Shaping a minibinder against a stress-response A/B barrel protein

A single tryptophan, the only one in the target, sits on a strand at a site otherwise built largely from helices rich in alanine. The target is a bacterial stress-response A/B barrel domain-containing protein, and its partner here was an 84-residue minibinder. All structures were computed, and each change in binding reflects a model's judgment of the interface rather than a measurement.

The target: MSIRHIVMWKLGTDSAEEKLAQAEEMRVALEGLNGVVPSLRSLTVRPNALFVGANFDVVLDSTFDDAEGLAAYASHPAHEEAAQVIKKYAVERTAVDYEL

The starting binder: SNQERAAKELFLKYYNDETQGKALKNIFKKIGVSFDDFKNSILSGNIEEQKSGEFKSKLMSVYKGASSDEKRIIIDFILVFNDV

Folding the sequences together gives this model.
């Protein structure tokens, strides 16, 4: 049963320009996990386009074959390395994991 | 926090079941981490160590040879501590 892992972050800056620059750095780090983490089927990161300040700022959209695959991703060394970029900028996190 | 609450609820779910509680303790024996320290951290809400990549990697390291009960517990704890 496939799992879709959706994460949204709010960034600590009030600058729209900085939000986009930070989101791009996060995108590069996180999308770099594609092809590196064996259980990761797909992962994209996109910045929020509308209602800046009201909406969350960045979204991660990823897929896995099952919860074991998601756990392997969450515990993978490359994931922990990428997570440091998120920790540098993000001040709030919300997530949904749902079955396809 | 919601994550602290979720981790506590998950711990109590497994700890309070006789069979799953034994499986939970056995996981900690296998990875060489103090079960009592883990219990105290979860119940007090001090989960920063458990959110670390090191802790999650230790849990995952014993997954392949684990029992069905242990596998379920390992996945659940790695996921409840996931930051990304």
């Amino acid at each position: 049963m496939s799992i879709r892992h959706i994460v949204m972050w709010k960034l600590g800056t009030d600058s729209a320009e900085e939000k986009l620059a930070q989101a791009e750095e996060m995108r590069v780090a996180l999308e770099g996990l594609n092809g590196v983490v064996p259980s990761l089927r797909s992962l994209t990161v996109r910045p929020n386009a509308l209602f800046v300040g009201a909406n969350f700022d960045v979204v991660l959209d990823s897929t896995f074959d099952d919860a074991e695959g998601l756990a392997a991703y969450a515990s993978h060394p490359a994931h922990e390395e990428a997570a440091q970029v998120i920790k540098k900028y993000a001040v709030e996190r919300t997530a949904v994991d749902y079955e396809l | 926090s919601n994550q602290e609450r979720a981790a506590k609820e998950l711990f109590l779910k497994y700890y309070n079941d006789e069979t799953q509680g034994k499986a939970l303790k056995n996981i900690f024996k296998k990875i060489g981490v103090s079960f009592d320290d883990f219990k105290n951290s979860i119940l007090s809400g001090n989960i920063e160590e458990q959110k670390s990549g090191e802790f999650k990697s230790k849990l995952m390291s014993v997954y392949k040879g684990a029992s069905s009960d242990e596998k379920r517990i390992i996945i659940d704890f790695i996921l409840v501590f996931n930051d990304v």

In the starting model, the binder's fifth and sixth helices lay against the target's helical stretch from A67 to S75, while its tail reached the target's strand residues H5, W9 and R93. Every swap was in the binder, and the residues it touched belong to the target.

The first mutant was K56E+L79D+V84I. K56 had rested on S75, L79 on L70 and A71, and V84 against W9, H79 and A83. Relative to the start, the predicted interaction was far weaker. I84 reached additional hydrophobic residues, but D79 lost the leucine's packing and sat near the target's D97. Trading a greasy contact for like charges was a plausible cause, though the swaps were not separated.

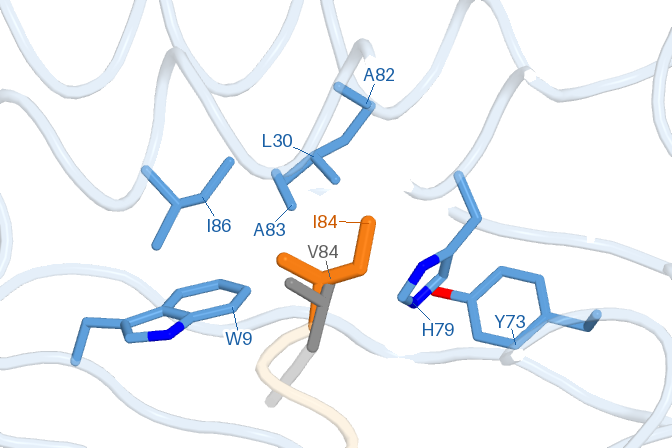
V84I with the target's W9, H79, A83 and I86, showing the old side chain in gray, the new in orange and target residues in blue. Only one of the repeated predictions is pictured each time, with dashes for its possible hydrogen bonds; the text follows the consensus of the predictions, so the two can differ.

Next came M60W, in the fifth helix, where methionine had touched A72. This mutant was expected to bind more tightly than the start. The tryptophan spread over A71, A72 and S75, and the binder's D83 gained a salt bridge to K87. Small side chains leave room for a broad ring, which probably explained the gain. It became the best design so far.

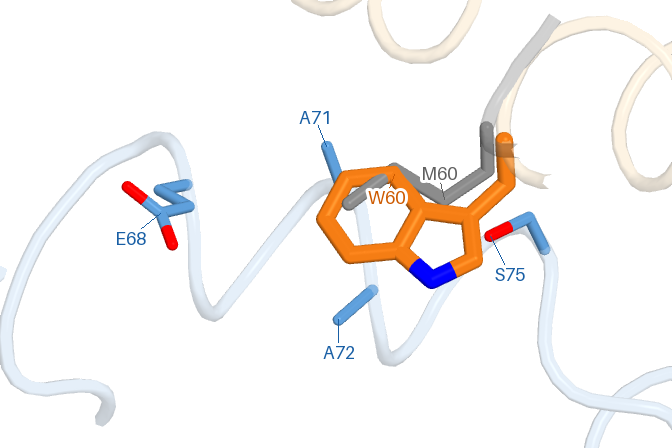
M60W beside the target's E68, A71, A72 and S75.

In Y63W+L79F+D83N, the outgoing tyrosine had hydrogen-bonded to E68, the leucine had lain on L70 and A71, and the aspartate had paired with K87. The predicted effect on affinity was strongly detrimental. W63 kept the hydrogen bond and F79 added A67, but the salt bridge vanished and the binder's I75, I78 and N82 each lost packing. Perhaps the bulkier ring propped the sixth helix away.

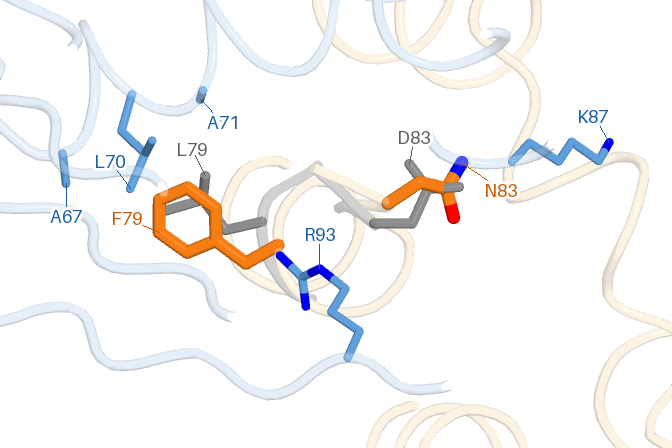
L79F and D83N with the target's A67, L70, A71, K87 and R93.

S57Y+W60M+D83G replaced a serine bonded to the backbone of S75, the tryptophan over the alanines, and the partner of K87. With these swaps, modelled binding stayed about level. Y57 found P77, M60 held A71 and A72, and G83 only grazed R93. New contacts may have offset the losses, so neither the tryptophan nor the salt bridge seemed indispensable. The M60W design stayed in place.

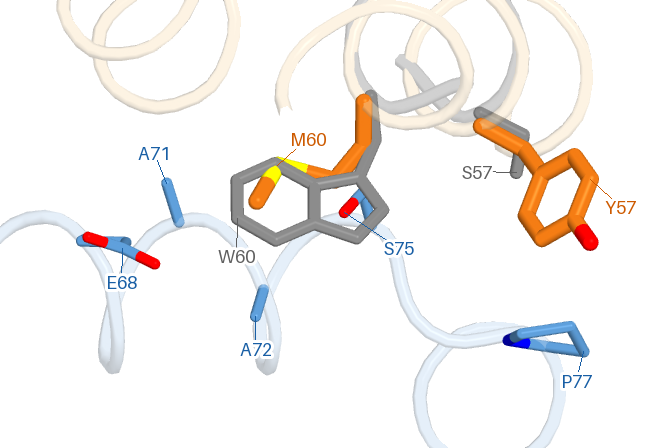
W60M and S57Y near the target's A71, A72, S75 and P77.

I78V+L79F+D83N shortened an isoleucine that covered A71, A74 and S75, and again altered the residues facing L70 and K87. Predicted affinity decreased sharply. V78 reached only A71, the salt bridge was gone, and the binder's I75 slipped off A67 and E68. Again, the sixth helix appeared poorly seated.

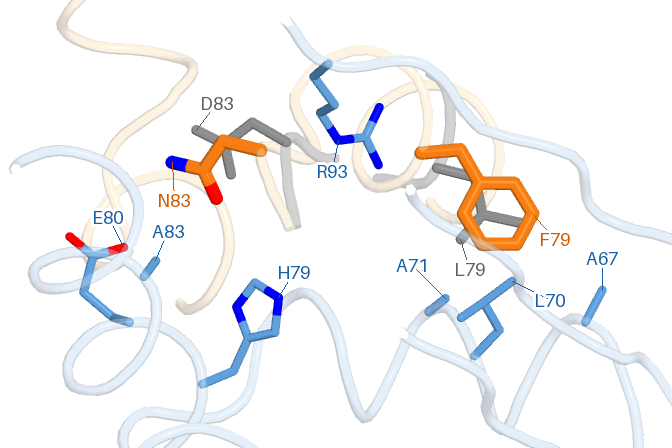
L79F and D83N with the target's A67, L70, A71, H79, A83 and R93.

K71R changed a sixth-helix lysine that had no lasting contact with the target. It made the computed interaction neither stronger nor weaker. The arginine found no steady partner either, presumably why little changed, and it was not kept.

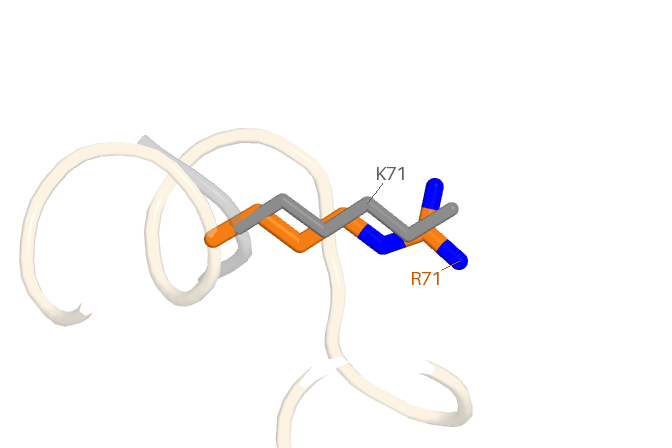
K71R, with no target residue near enough to draw.

Y63I+K71R+N82R combined that swap with changes to the tyrosine on E68 and a tail asparagine on A74. The mutant was predicted to bind more tightly than the best design so far. I63 still touched E68, and now R71 formed a salt bridge to it. R82 hydrogen-bonded to H5 and paired with D97, despite the nearby positive R93, while the binder's V84 left W9 and gained K87. The new charge pairs probably helped, though no swap could claim sole credit. All three were carried forward.

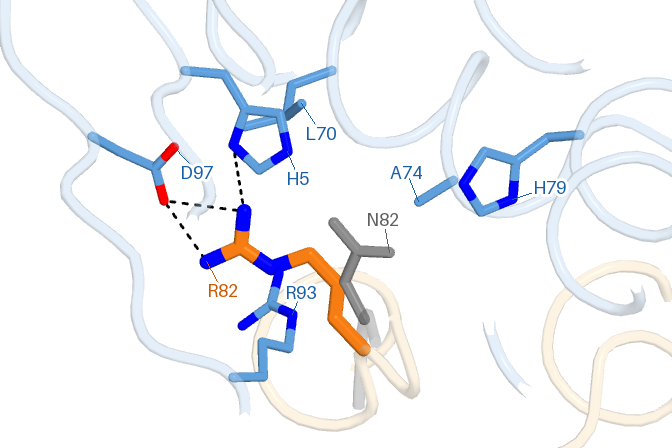
N82R among the target's H5, A74, R93 and D97.

S57R alone removed the serine's hydrogen bond to the backbone of S75. No effect on affinity was expected. The arginine made a salt bridge with E80, apparently an even exchange, and the serine stayed.

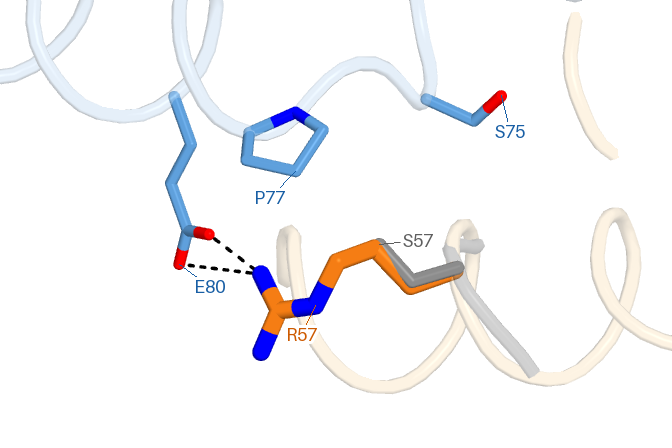
S57R near the target's S75, P77 and E80.

In W60L+I63N+V84E, the tryptophan had been spanning E68, A71, A72 and S75, the isoleucine touching E68, and the valine nestling against A83, I86 and K87. Modelled binding went down steeply. L60 touched only A72. N63 hydrogen-bonded to E68 and E84 paired with R93, but these polar gains seemingly could not repay the lost packing.

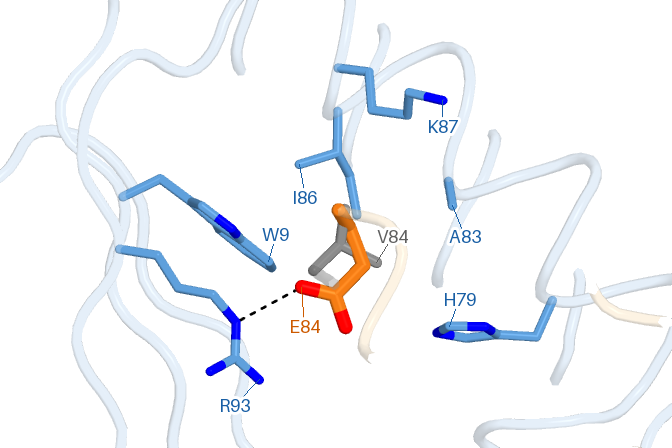
V84E with the target's H79, A83, I86, K87 and R93.

I75L changed only the branching of a sixth-helix residue that lay across A67, E68 and A71. Predicted affinity fell a long way. Leucine kept E68 but lost both alanines. Since this swap stood alone, it suggested that shape mattered here as well as hydrophobicity.

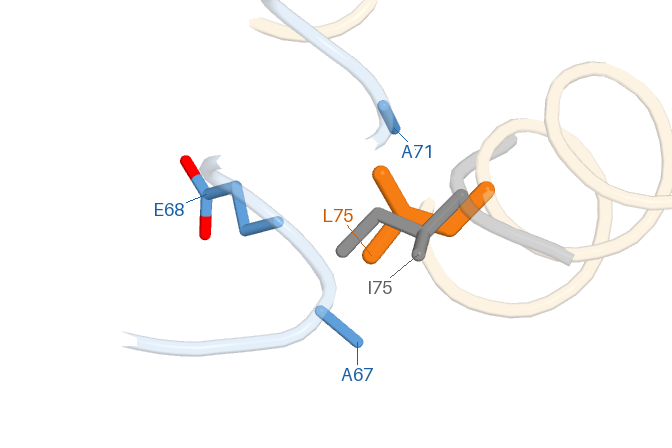
I75L beside the target's A67, E68 and A71.

D37K+Q50Y+S57R altered two residues without steady target contacts, along with the serine bonded to S75. The predicted interaction was about as strong as that of the best design so far. K37 and Y50 stayed clear of the target, R57 reached P77 and E80, and the binder's R82 lost its hydrogen bond to H5. The changes may have balanced, and none was adopted.

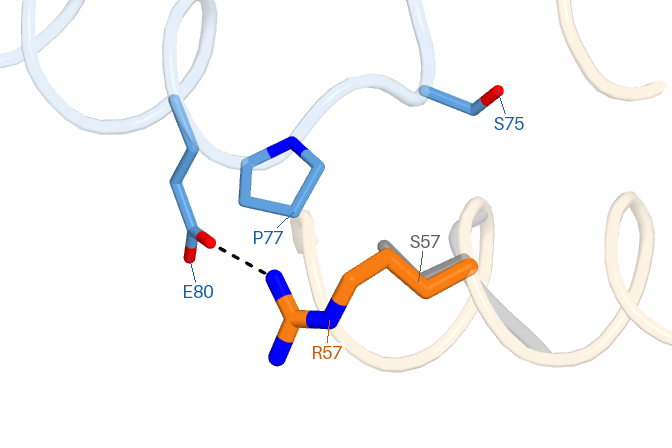
S57R with the target's S75, P77 and E80.

N46D+Q50Y+S57R likewise joined two positions off the interface with the serine at S75. This mutant was expected to bind about as well as the best design so far. Only R57 engaged the target, through E80, apparently the same even trade as before. It too was set aside.

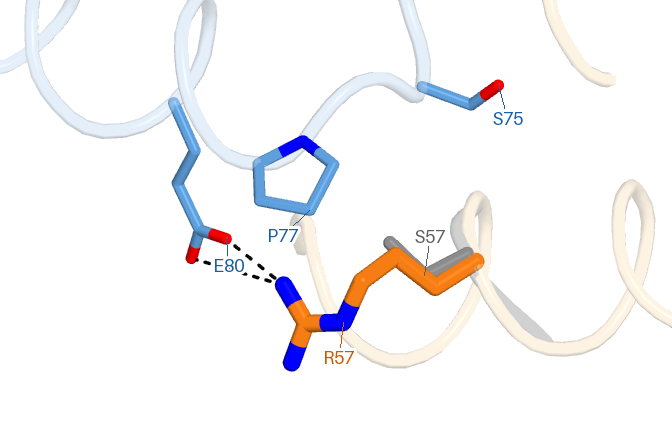
S57R facing the target's S75, P77 and E80.

K56Q+R71Q+R82V removed the lysine on S75 and the arginines paired with E68 and D97. The computed effect on affinity was severely detrimental. Q56 hydrogen-bonded to S75 and V82 packed against H5, Y73 and A74, but both salt bridges disappeared. Stripping positive charge opposite acidic residues was the likely cost.

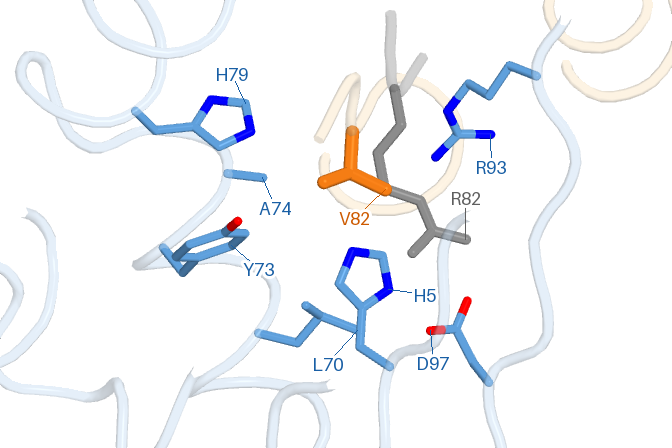
R82V among the target's H5, Y73, A74, R93 and D97.

K56E+W60Y+I78V changed three residues that all touched S75, with W60 and I78 also sharing A71. Predicted binding dropped heavily. The model could not place the binder with confidence, so there were no reliable contacts to explain the fall.

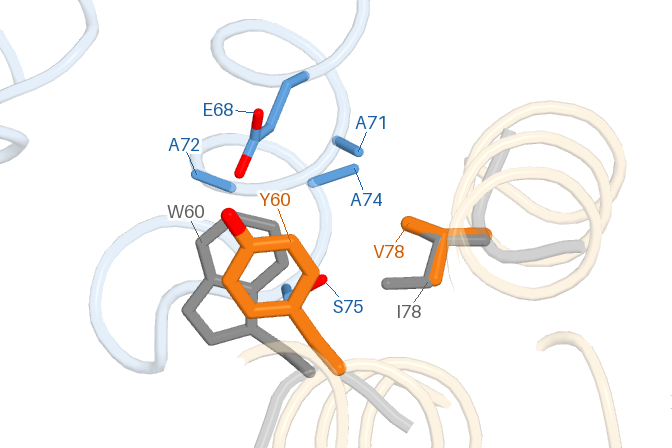
W60Y and I78V near the target's E68, A71, A72, A74 and S75.

F28L+D37K+S57R changed residues in the second and third helices, neither in steady contact with the target, plus the serine bonded to S75. Predicted affinity increased. R57 met P77 and E80, while L28 and K37 made no lasting contact. Those contacts did not explain the gain, since R57 had made them before without benefit. F28L may have adjusted the binder's own fold, but it was never tested alone. This became the best design so far.

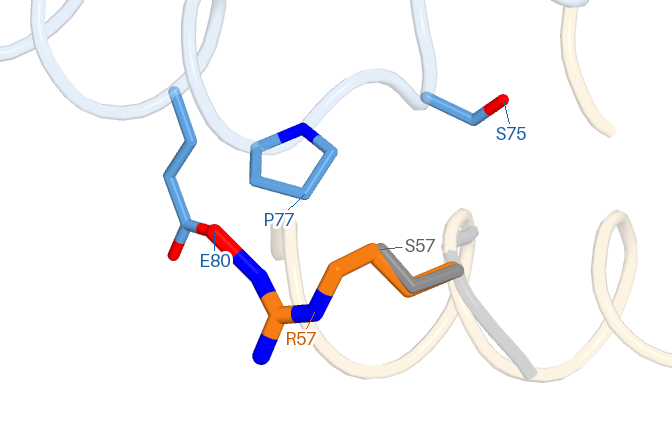
S57R alongside the target's S75, P77 and E80.

I78L+L79F+R82H replaced the sixth-helix pair covering L70, A71 and S75, and the arginine linking H5 and D97. Relative to the best design so far, the modelled interaction was much weaker. No trustworthy binding arrangement emerged, leaving the cause uncertain, although every mutant containing L79F had fared badly.

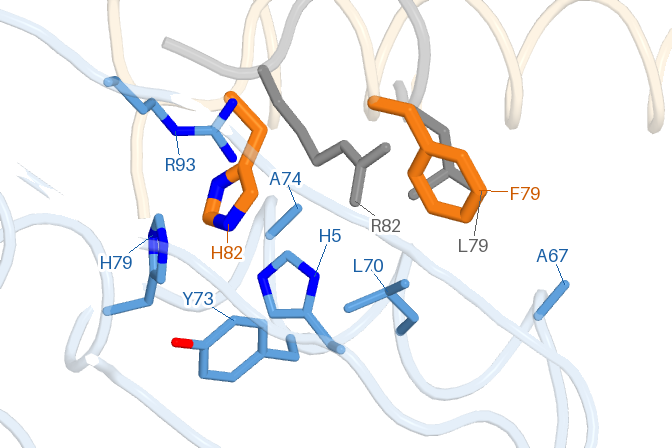
R82H and L79F with the target's H5, A67, L70, A74 and R93.

The overall best design therefore carried F28L+D37K+S57R+M60W+Y63I+K71R+N82R. It was predicted to bind far better than the start, with a confidently modelled interface.

Its sequence: SNQERAAKELFLKYYNDETQGKALKNILKKIGVSFDKFKNSILSGNIEEQKSGEFKRKLWSVIKGASSDERRIIIDFILVFRDV

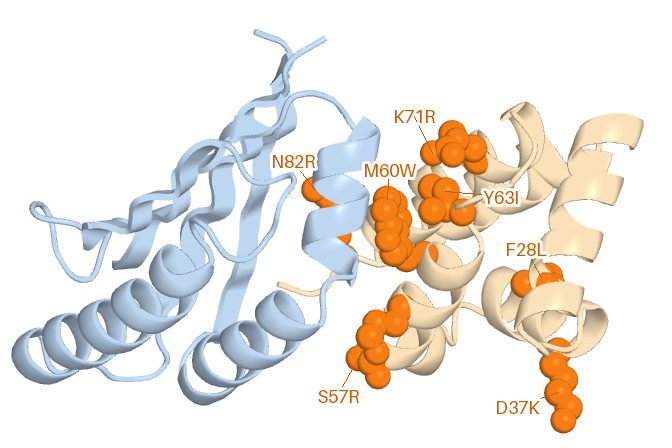
The final complex, with the target in pale blue, the binder in pale orange and side chains that differ from the start as orange spheres.

What the predictions favored was a close hydrophobic fit over the target's alanine-rich helix. The binder's I75, I78 and L79 supplied it, and W60 broadened it. Around that patch, they favored the binder's R71 opposite the target's E68 and R82 opposite D97, introduced together, with K56 retained on S75 and V84 against A83 and I86. Positions 57 and 83 tolerated some variety.

The clearest thing to avoid was leucine at binder position 75. On the weaker evidence of combined swaps, the predictions also disfavored reshaping I78, putting phenylalanine at 79, placing acidic side chains at 56, 79 or 84, and giving up the arginines that faced E68 and D97.